The target was holo-ACP synthase from Streptomyces.

Target sequence: MQLGIDVLRIGSLAKTLRHDRFLRHLYAPEELAHAESLGDRRRGEFLHGRFAAKEAIAKVLGIGLFGDAPPHEMAVLRNAKGAPEPVLRGRAAHCAAVAGIAGLTLSISHTRELAAAAAVGWPTACDCRDRGLVNALSEAMLARGLSTVIPVPASAVLPRTRGRGRPRAGAVRWP

Starting minibinder: MSGDLDFLSKEEREKYFAELKKMVEKVLARLKEEEGLEVSDEDVVYDLAEFPFDYYYLRGKEISEEELYELAKEFLGLQ

A model of the two together, with the target as the first chain:
Amino acid sequence: MQLGIDVLRIGSLAKTLRHDRFLRHLYAPEELAHAESLGDRRRGEFLHGRFAAKEAIAKVLGIGLFGDAPPHEMAVLRNAKGAPEPVLRGRAAHCAAVAGIAGLTLSISHTRELAAAAAVGWPTACDCRDRGLVNALSEAMLARGLSTVIPVPASAVLPRTRGRGRPRAGAVRWP
Amino acid sequence: MSGDLDFLSKEEREKYFAELKKMVEKVLARLKEEEGLEVSDEDVVYDLAEFPFDYYYLRGKEISEEELYELAKEFLGLQ
């Protein structure tokens, strides 16, 4: 289990976000399309929240923001309930496979001034058709009086395995 | 520390931005030699330096030449 956390001040990316080429580097087309539907303040909150999420995901994968995959390949879409859903593509999906990350859980939160994200990477694959399995695991841990996510020291590294195989080409969806 | 835009003096900002521009020029020379790509647009050079500069301000992290090389490939659509 790998943990990534990021926090940033909303507004701190204002200069960067004015550059169209950097917008397209940082955000997937779906994220940009959603951002265009928002008013200026909510667009800022959304884009800063997604940036924090990509930093958190990159930490789980063991890469930097300028590393082996562009941030737009760590897409943070919305599921049917409106919750953030990480979708790793291309090189980001490859980095997840190399890191032994088969599942990814993401939380984003913000105030008027700050955006925060937490990402947890798991060695267990998540079947996109069966999200109930992930929920049942979380519920079983709650029934035992433990938190939904047990903090693991940064030194507790997920096992590396050569036999996990490659991820499929294209997107990988997570809860 | 990171995220405080006032912690660098004007001289420190100018020095680091100049270093980034030199690194961009070096990276673009590598791209010309390795991929045959020639960049004549000065706005591209400044844009490639400006994002790592803003990121340094935000996070206190410097970009490596190899990281900048990968950024430049993505920025120019080479993948």

None of these binders was made or tested, and all structures and binding effects are computed predictions.

L71V ranked lower than the starting design, which stayed on as the parent, the best design so far and the base for each new mutant. In the binder's third helix, Leu71 had rested against the target's His25. With valine there, no reliable bound structure emerged. Valine is also hydrophobic but is shorter and less comfortable in a helix, so it may have fallen short of the histidine ring.

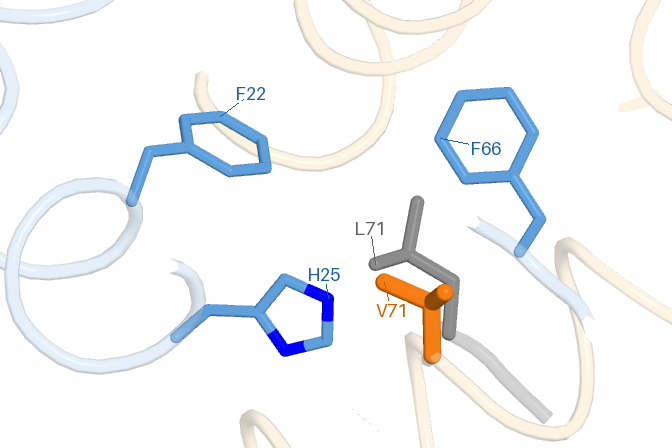
L71V near the target's Phe22, His25 and Phe66, with the old side chain in gray, the new one in orange and target residues in blue. Dashes in these pictures mark polar contacts in a single prediction; the text follows the consensus of the predictions, so the two can differ.

E67M was predicted to bind worse than the parent. The binder's Glu67, also in the third helix, had leaned on the target's Phe66. Methionine might seem a natural partner for an aromatic ring, yet the mutant could not be placed on the target with confidence. The old contact does not explain why.

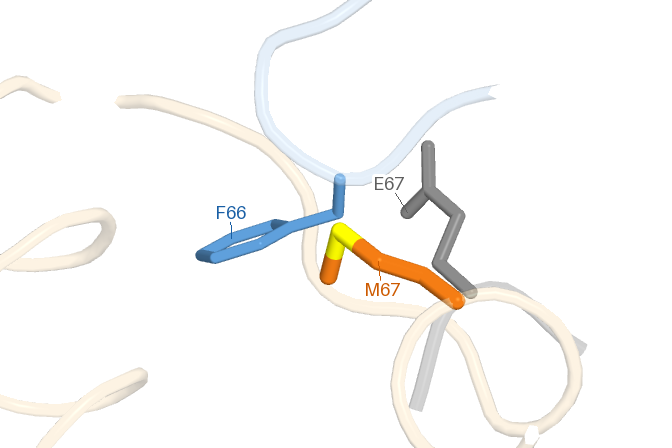
E67M beside the target's Phe66.

L58F/I63A was computed to be unfavorable. Leu58, in the binder's second helix, had touched the target's Leu13, while Ile63, in the following loop, had met the target's Phe66. The mutant's binding position was uncertain. A bulky ring could have crowded the first site, or alanine could have left a gap at the second, but the two effects cannot be separated.

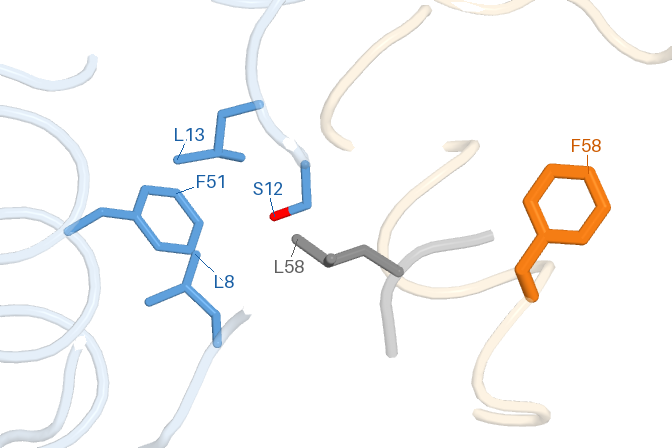
L58F among the target's Leu8, Ser12, Leu13 and Phe51.

Y55N/F75L ranked below the parent. Tyr55, in the binder's second helix, had lain against the target's Phe51, Glu55 and Phe66 and formed a hydrogen bond with that glutamate. Phe75, in the third helix, had covered the target's Arg21 and Phe22. Replacing both rings with smaller side chains probably gave up too much contact surface, and no convincing complex was found.

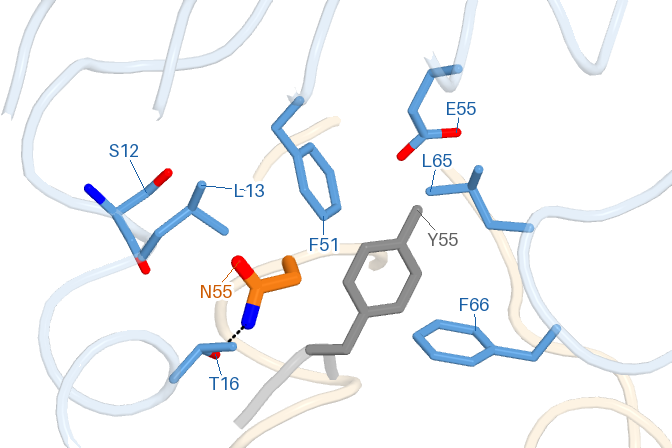
Y55N with nearby target residues, including Phe51, Glu55 and Phe66.

E25K was predicted to be harmful. Glu25 sat in the binder's first helix and had no consistent contact with the target, yet reversing its charge left the binder without a dependable placement. The parent's contacts offer no explanation.

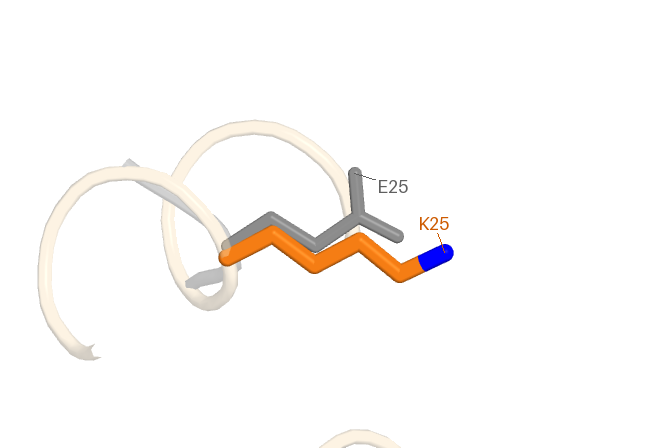
E25K on the binder, with no target residue near enough to be drawn.

D47F ranked lower than the parent. Asp47, in the binder's second helix, had only grazed the target's His19 and Phe22. A larger, aromatic side chain could in principle build on such a light touch, but no clear binding mode appeared. The site, near the target's Arg21, may be better suited to a small acidic residue.

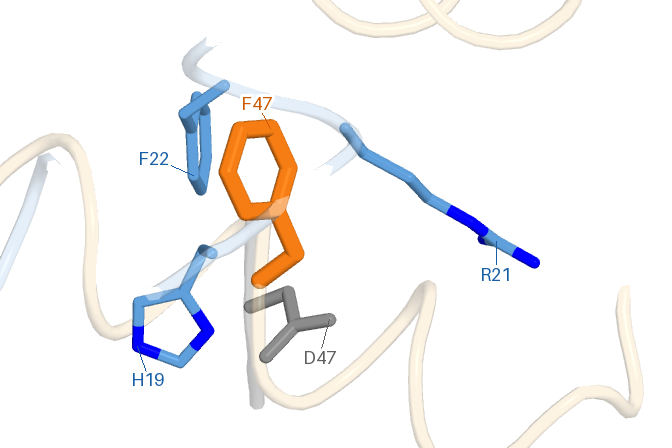
D47F next to the target's His19, Arg21 and Phe22.

F51E was computed to be unfavorable. The binder's own Phe51, in the second helix, had nestled among the target's Thr16, Phe22, Leu26 and Phe66. Burying a carboxylate in such a nonpolar patch strips away its water with little in return, a likely reason that the mutant had no well-defined bound position.

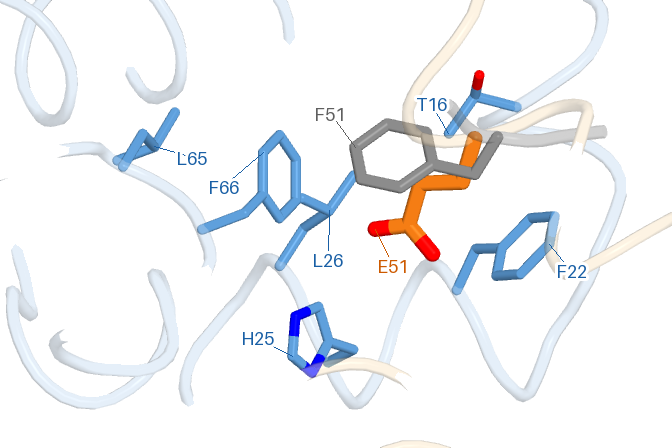
F51E amid target residues including Thr16, Phe22, Leu26 and Phe66.

F51V was also predicted to bind worse, and its modelled complex was unreliable. Valine kept the position hydrophobic but presumably could not span the patch formed by the target's Thr16, Phe22, Leu26 and Phe66. Together with the glutamate result, this suggested that the site needed the size and shape of the ring as well as its greasiness.

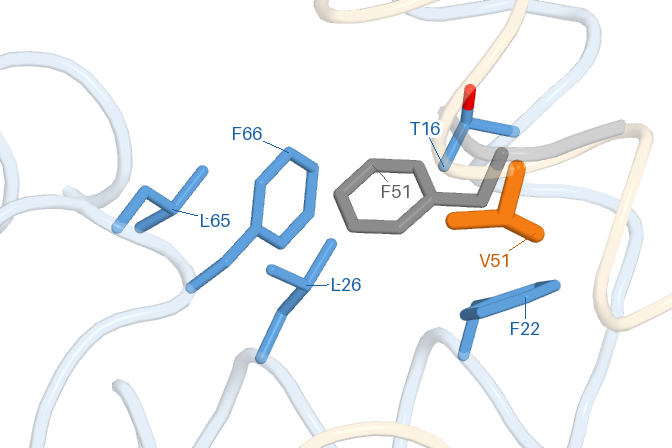
F51V facing the target's Thr16, Phe22, Leu26, Leu65 and Phe66.

Y55F/L78E ranked lower, with no trustworthy bound structure. Phenylalanine preserved the ring of the binder's Tyr55 but removed the hydroxyl available to hydrogen-bond with the target's Glu55. Leu78, in a loop at the binder's end, had made no lasting target contact. The missing hydroxyl is a tempting explanation, but E25K had shown that a residue without such contacts could matter too.

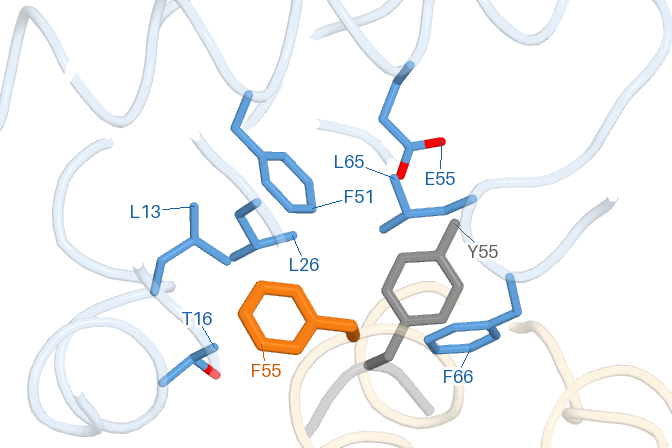
Y55F surrounded by target residues including Phe51, Glu55, Leu65 and Phe66.

V44L/I63K was predicted to be harmful. Val44, early in the binder's second helix, had just brushed the target's Arg21, and the binder's Ile63 had sat against the target's Phe66. The mutant's placement was left in doubt. A charged lysine may have been a poor substitute beside that ring, though the added bulk at position 44 could have contributed.

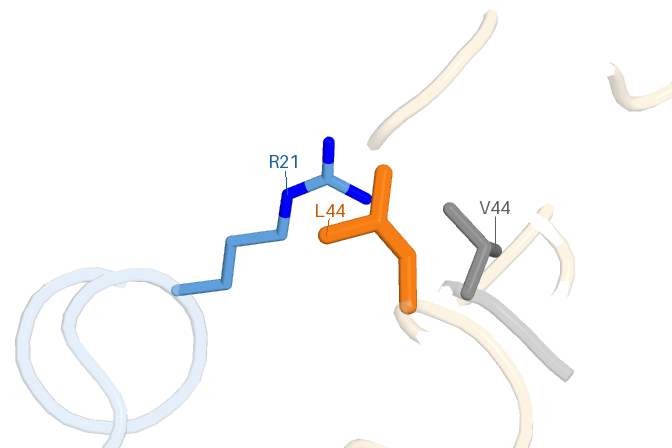
V44L near the target's Arg21.

V44T/L58I ranked below the parent, which was still the starting design. Both swaps roughly preserved size. Threonine added a hydroxyl near the target's Arg21, and isoleucine moved the branch point of the side chain that had met the target's Leu13. No credible complex resulted, and those modest contacts do not reveal which swap was responsible.

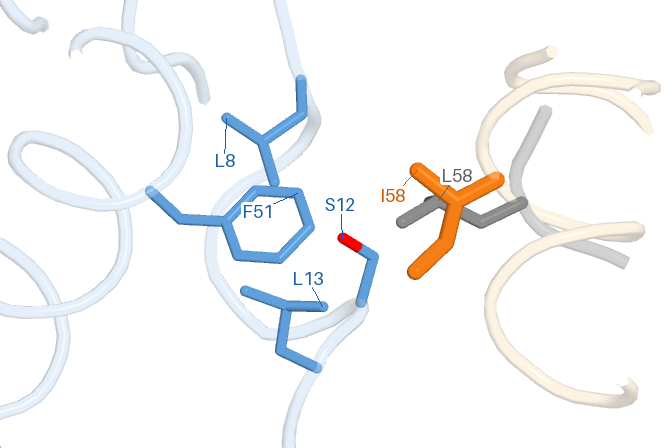
L58I alongside the target's Leu8, Ser12, Leu13 and Phe51.

D54Y was predicted to bind far better and became the new parent. Asp54, in the binder's second helix, had formed a salt bridge with the target's Lys15 and a hydrogen bond with its Thr16. Tyrosine instead pressed against the target's Lys15, Phe22 and Val157. An exposed salt bridge competes with water, whereas a broad ring can bury nonpolar surface, including the hydrocarbon stem of a lysine, which may explain the gain.

The binder also shifted on the target. Its Asp47 gained a salt bridge to the target's Arg21, and its Leu58 reached the target's Phe51. The binder's Glu50 gave up a salt bridge to Lys15 and a hydrogen bond to His19 of the target, settling against Phe22 instead. Some of the benefit may therefore have come from the rearrangement.

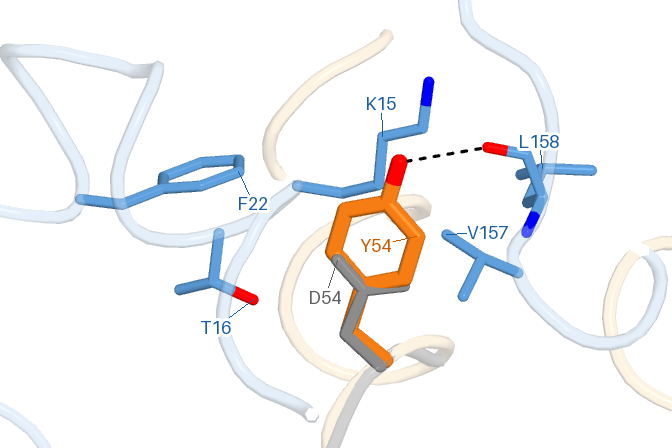
D54Y with the target's Lys15, Thr16, Phe22, Val157 and Leu158.

V44E/E50Y ranked far lower than the new parent. The binder's Glu50 had been lying against the target's Phe22 and pairing with its Arg160, while the binder's Val44 still only skimmed the target's Arg21. Tyrosine cannot form that salt bridge, which may be why no clear binding mode survived, although the new charge at position 44 could share the blame.

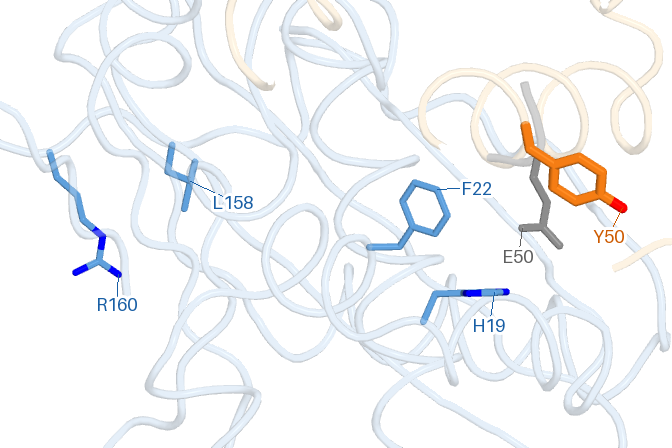
E50Y near the target's His19, Phe22, Leu158 and Arg160.

D43E was predicted to be harmless, ranking about level with the parent, and was not carried forward. At this spot in the binder's second helix, aspartate and glutamate each made only glancing contact with the target's Arg21. Keeping the charge and adding one carbon apparently changed little.

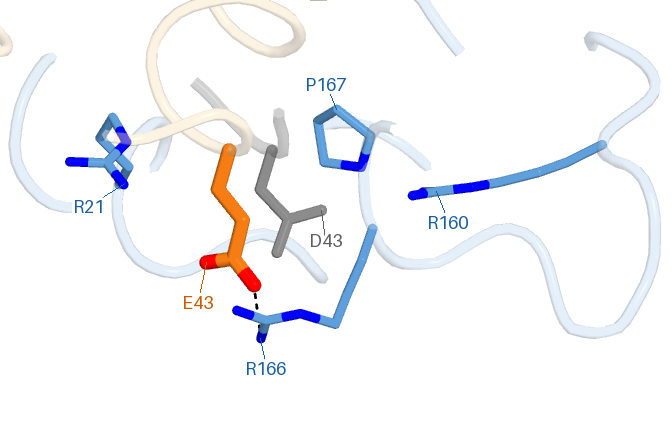
D43E with the target's Arg21, Arg160, Arg166 and Pro167.

D47Y/F51I was computed to be strongly unfavorable. The binder's Asp47 had by now formed salt bridges with the target's Arg21 and Arg160, and the binder's Phe51 had filled the patch around the target's Phe22, Leu26 and Phe66. The mutant lost the charge at one site and the ring at the other, and could not be reliably positioned. Earlier single swaps had ranked lower at both positions, so either loss could have mattered.

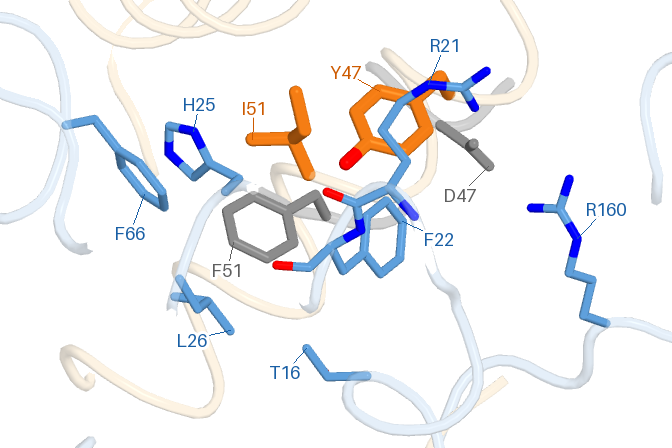
D47Y/F51I among target residues including Arg21, Phe22, Leu26, Phe66 and Arg160.

F51E/Y55K was predicted to bind much worse. These binder rings, a helical turn apart, had together covered a hydrophobic surface that included the target's Phe22, Leu26, Phe51, Leu65 and Phe66. Lysine might have paired with the target's Glu55, but no dependable complex formed in the prediction. Two charged side chains were probably ill suited to so oily a surface.

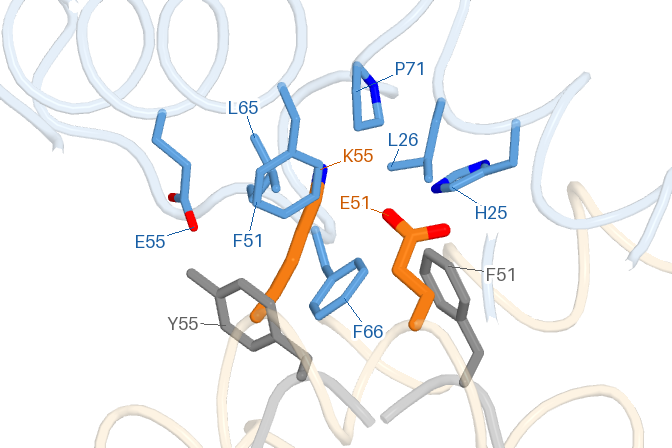
F51E/Y55K opposite target residues including Leu26, Phe51, Glu55 and Phe66.

L58A/E70N ranked higher, and both swaps joined D54Y in the parent. The binder's Leu58 had been touching the target's Leu8 and Phe51, whereas the smaller alanine sat against its Ser12. In the binder's third helix, Glu70 had simply rested on the target's Gly67, and asparagine now made a hydrogen bond to that glycine's backbone. Alanine may have allowed a closer fit, and the amide may have anchored the target loop, but neither swap was tried alone.

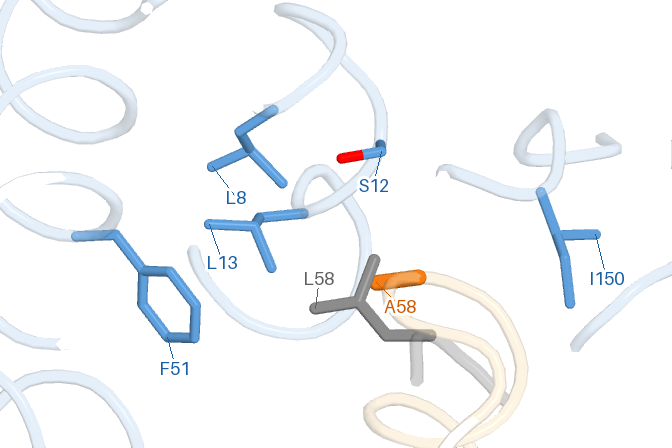
L58A near the target's Leu8, Ser12, Leu13, Phe51 and Ile150.

E74L was predicted to be very harmful. Glu74, in the binder's third helix, had lain against the target's His25 and Pro70 while forming a salt bridge with its Arg91. Leucine offered hydrophobic surface but no charge for the arginine, a plausible reason that the mutant's bound position became uncertain.

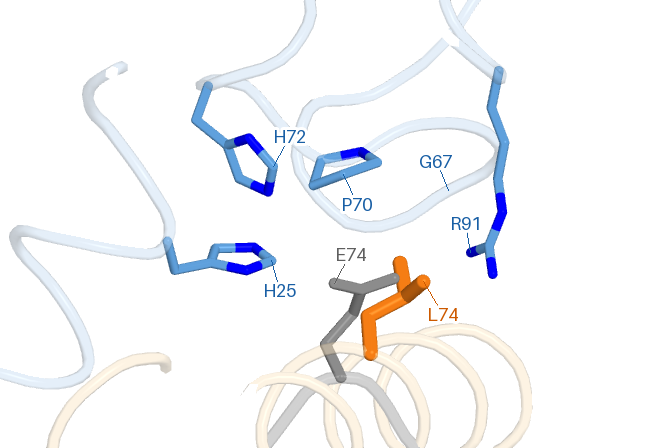
E74L beside the target's His25, Gly67, Pro70, His72 and Arg91.

The best design overall carried D54Y/L58A/E70N. It ranked far higher than the starting design, and its interface was predicted with confidence.

Final sequence: MSGDLDFLSKEEREKYFAELKKMVEKVLARLKEEEGLEVSDEDVVYDLAEFPFYYYYARGKEISEEELYNLAKEFLGLQ

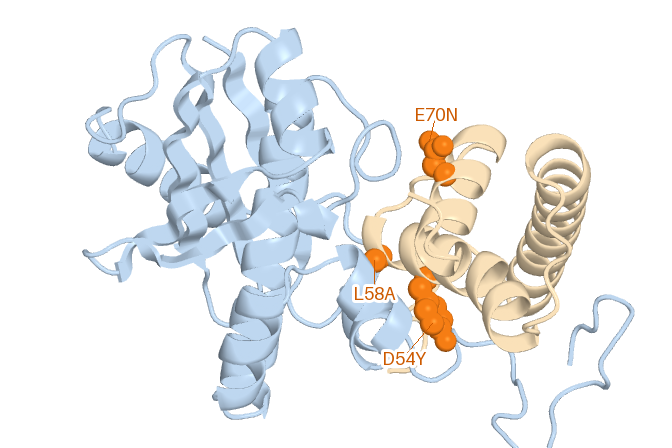
The whole final complex, with the target in pale blue, the binder in pale orange and the side chains changed by D54Y/L58A/E70N as orange spheres.

For this target, the predictions favored an aromatic face on the binder's second helix. Phe51 occupied the patch formed by the target's Thr16, Phe22, Leu26 and Phe66, and Tyr55 combined ring contacts with a hydrogen bond to the target's Glu55. Tyrosine at binder position 54, against the target's Lys15, was the only swap that raised the ranking on its own. From the third helix, Leu71 and Phe75 added hydrophobic cover around the target's His25. The final model also set the binder's Val24, Val45 and Ala49 against the target's Trp174, though no swap probed those three.

Around that core, the predictions favored matched polar partners. The binder's Asp47 paired with the target's Arg21 and Arg162, its Glu50 with Arg162, and its Glu74 with Arg91. The binder's Arg59, never varied, bridged the target's Asp6 and Glu55. A small Ala58 by the target's Ser12 and an Asn70 bonded to the backbone of the target's Gly67 were favored as a pair. The changes to avoid, by these predictions, were shrinking the core hydrophobic side chains, putting charges in their place, and trading the binder's acids at positions 47, 67 or 74 for nonpolar residues.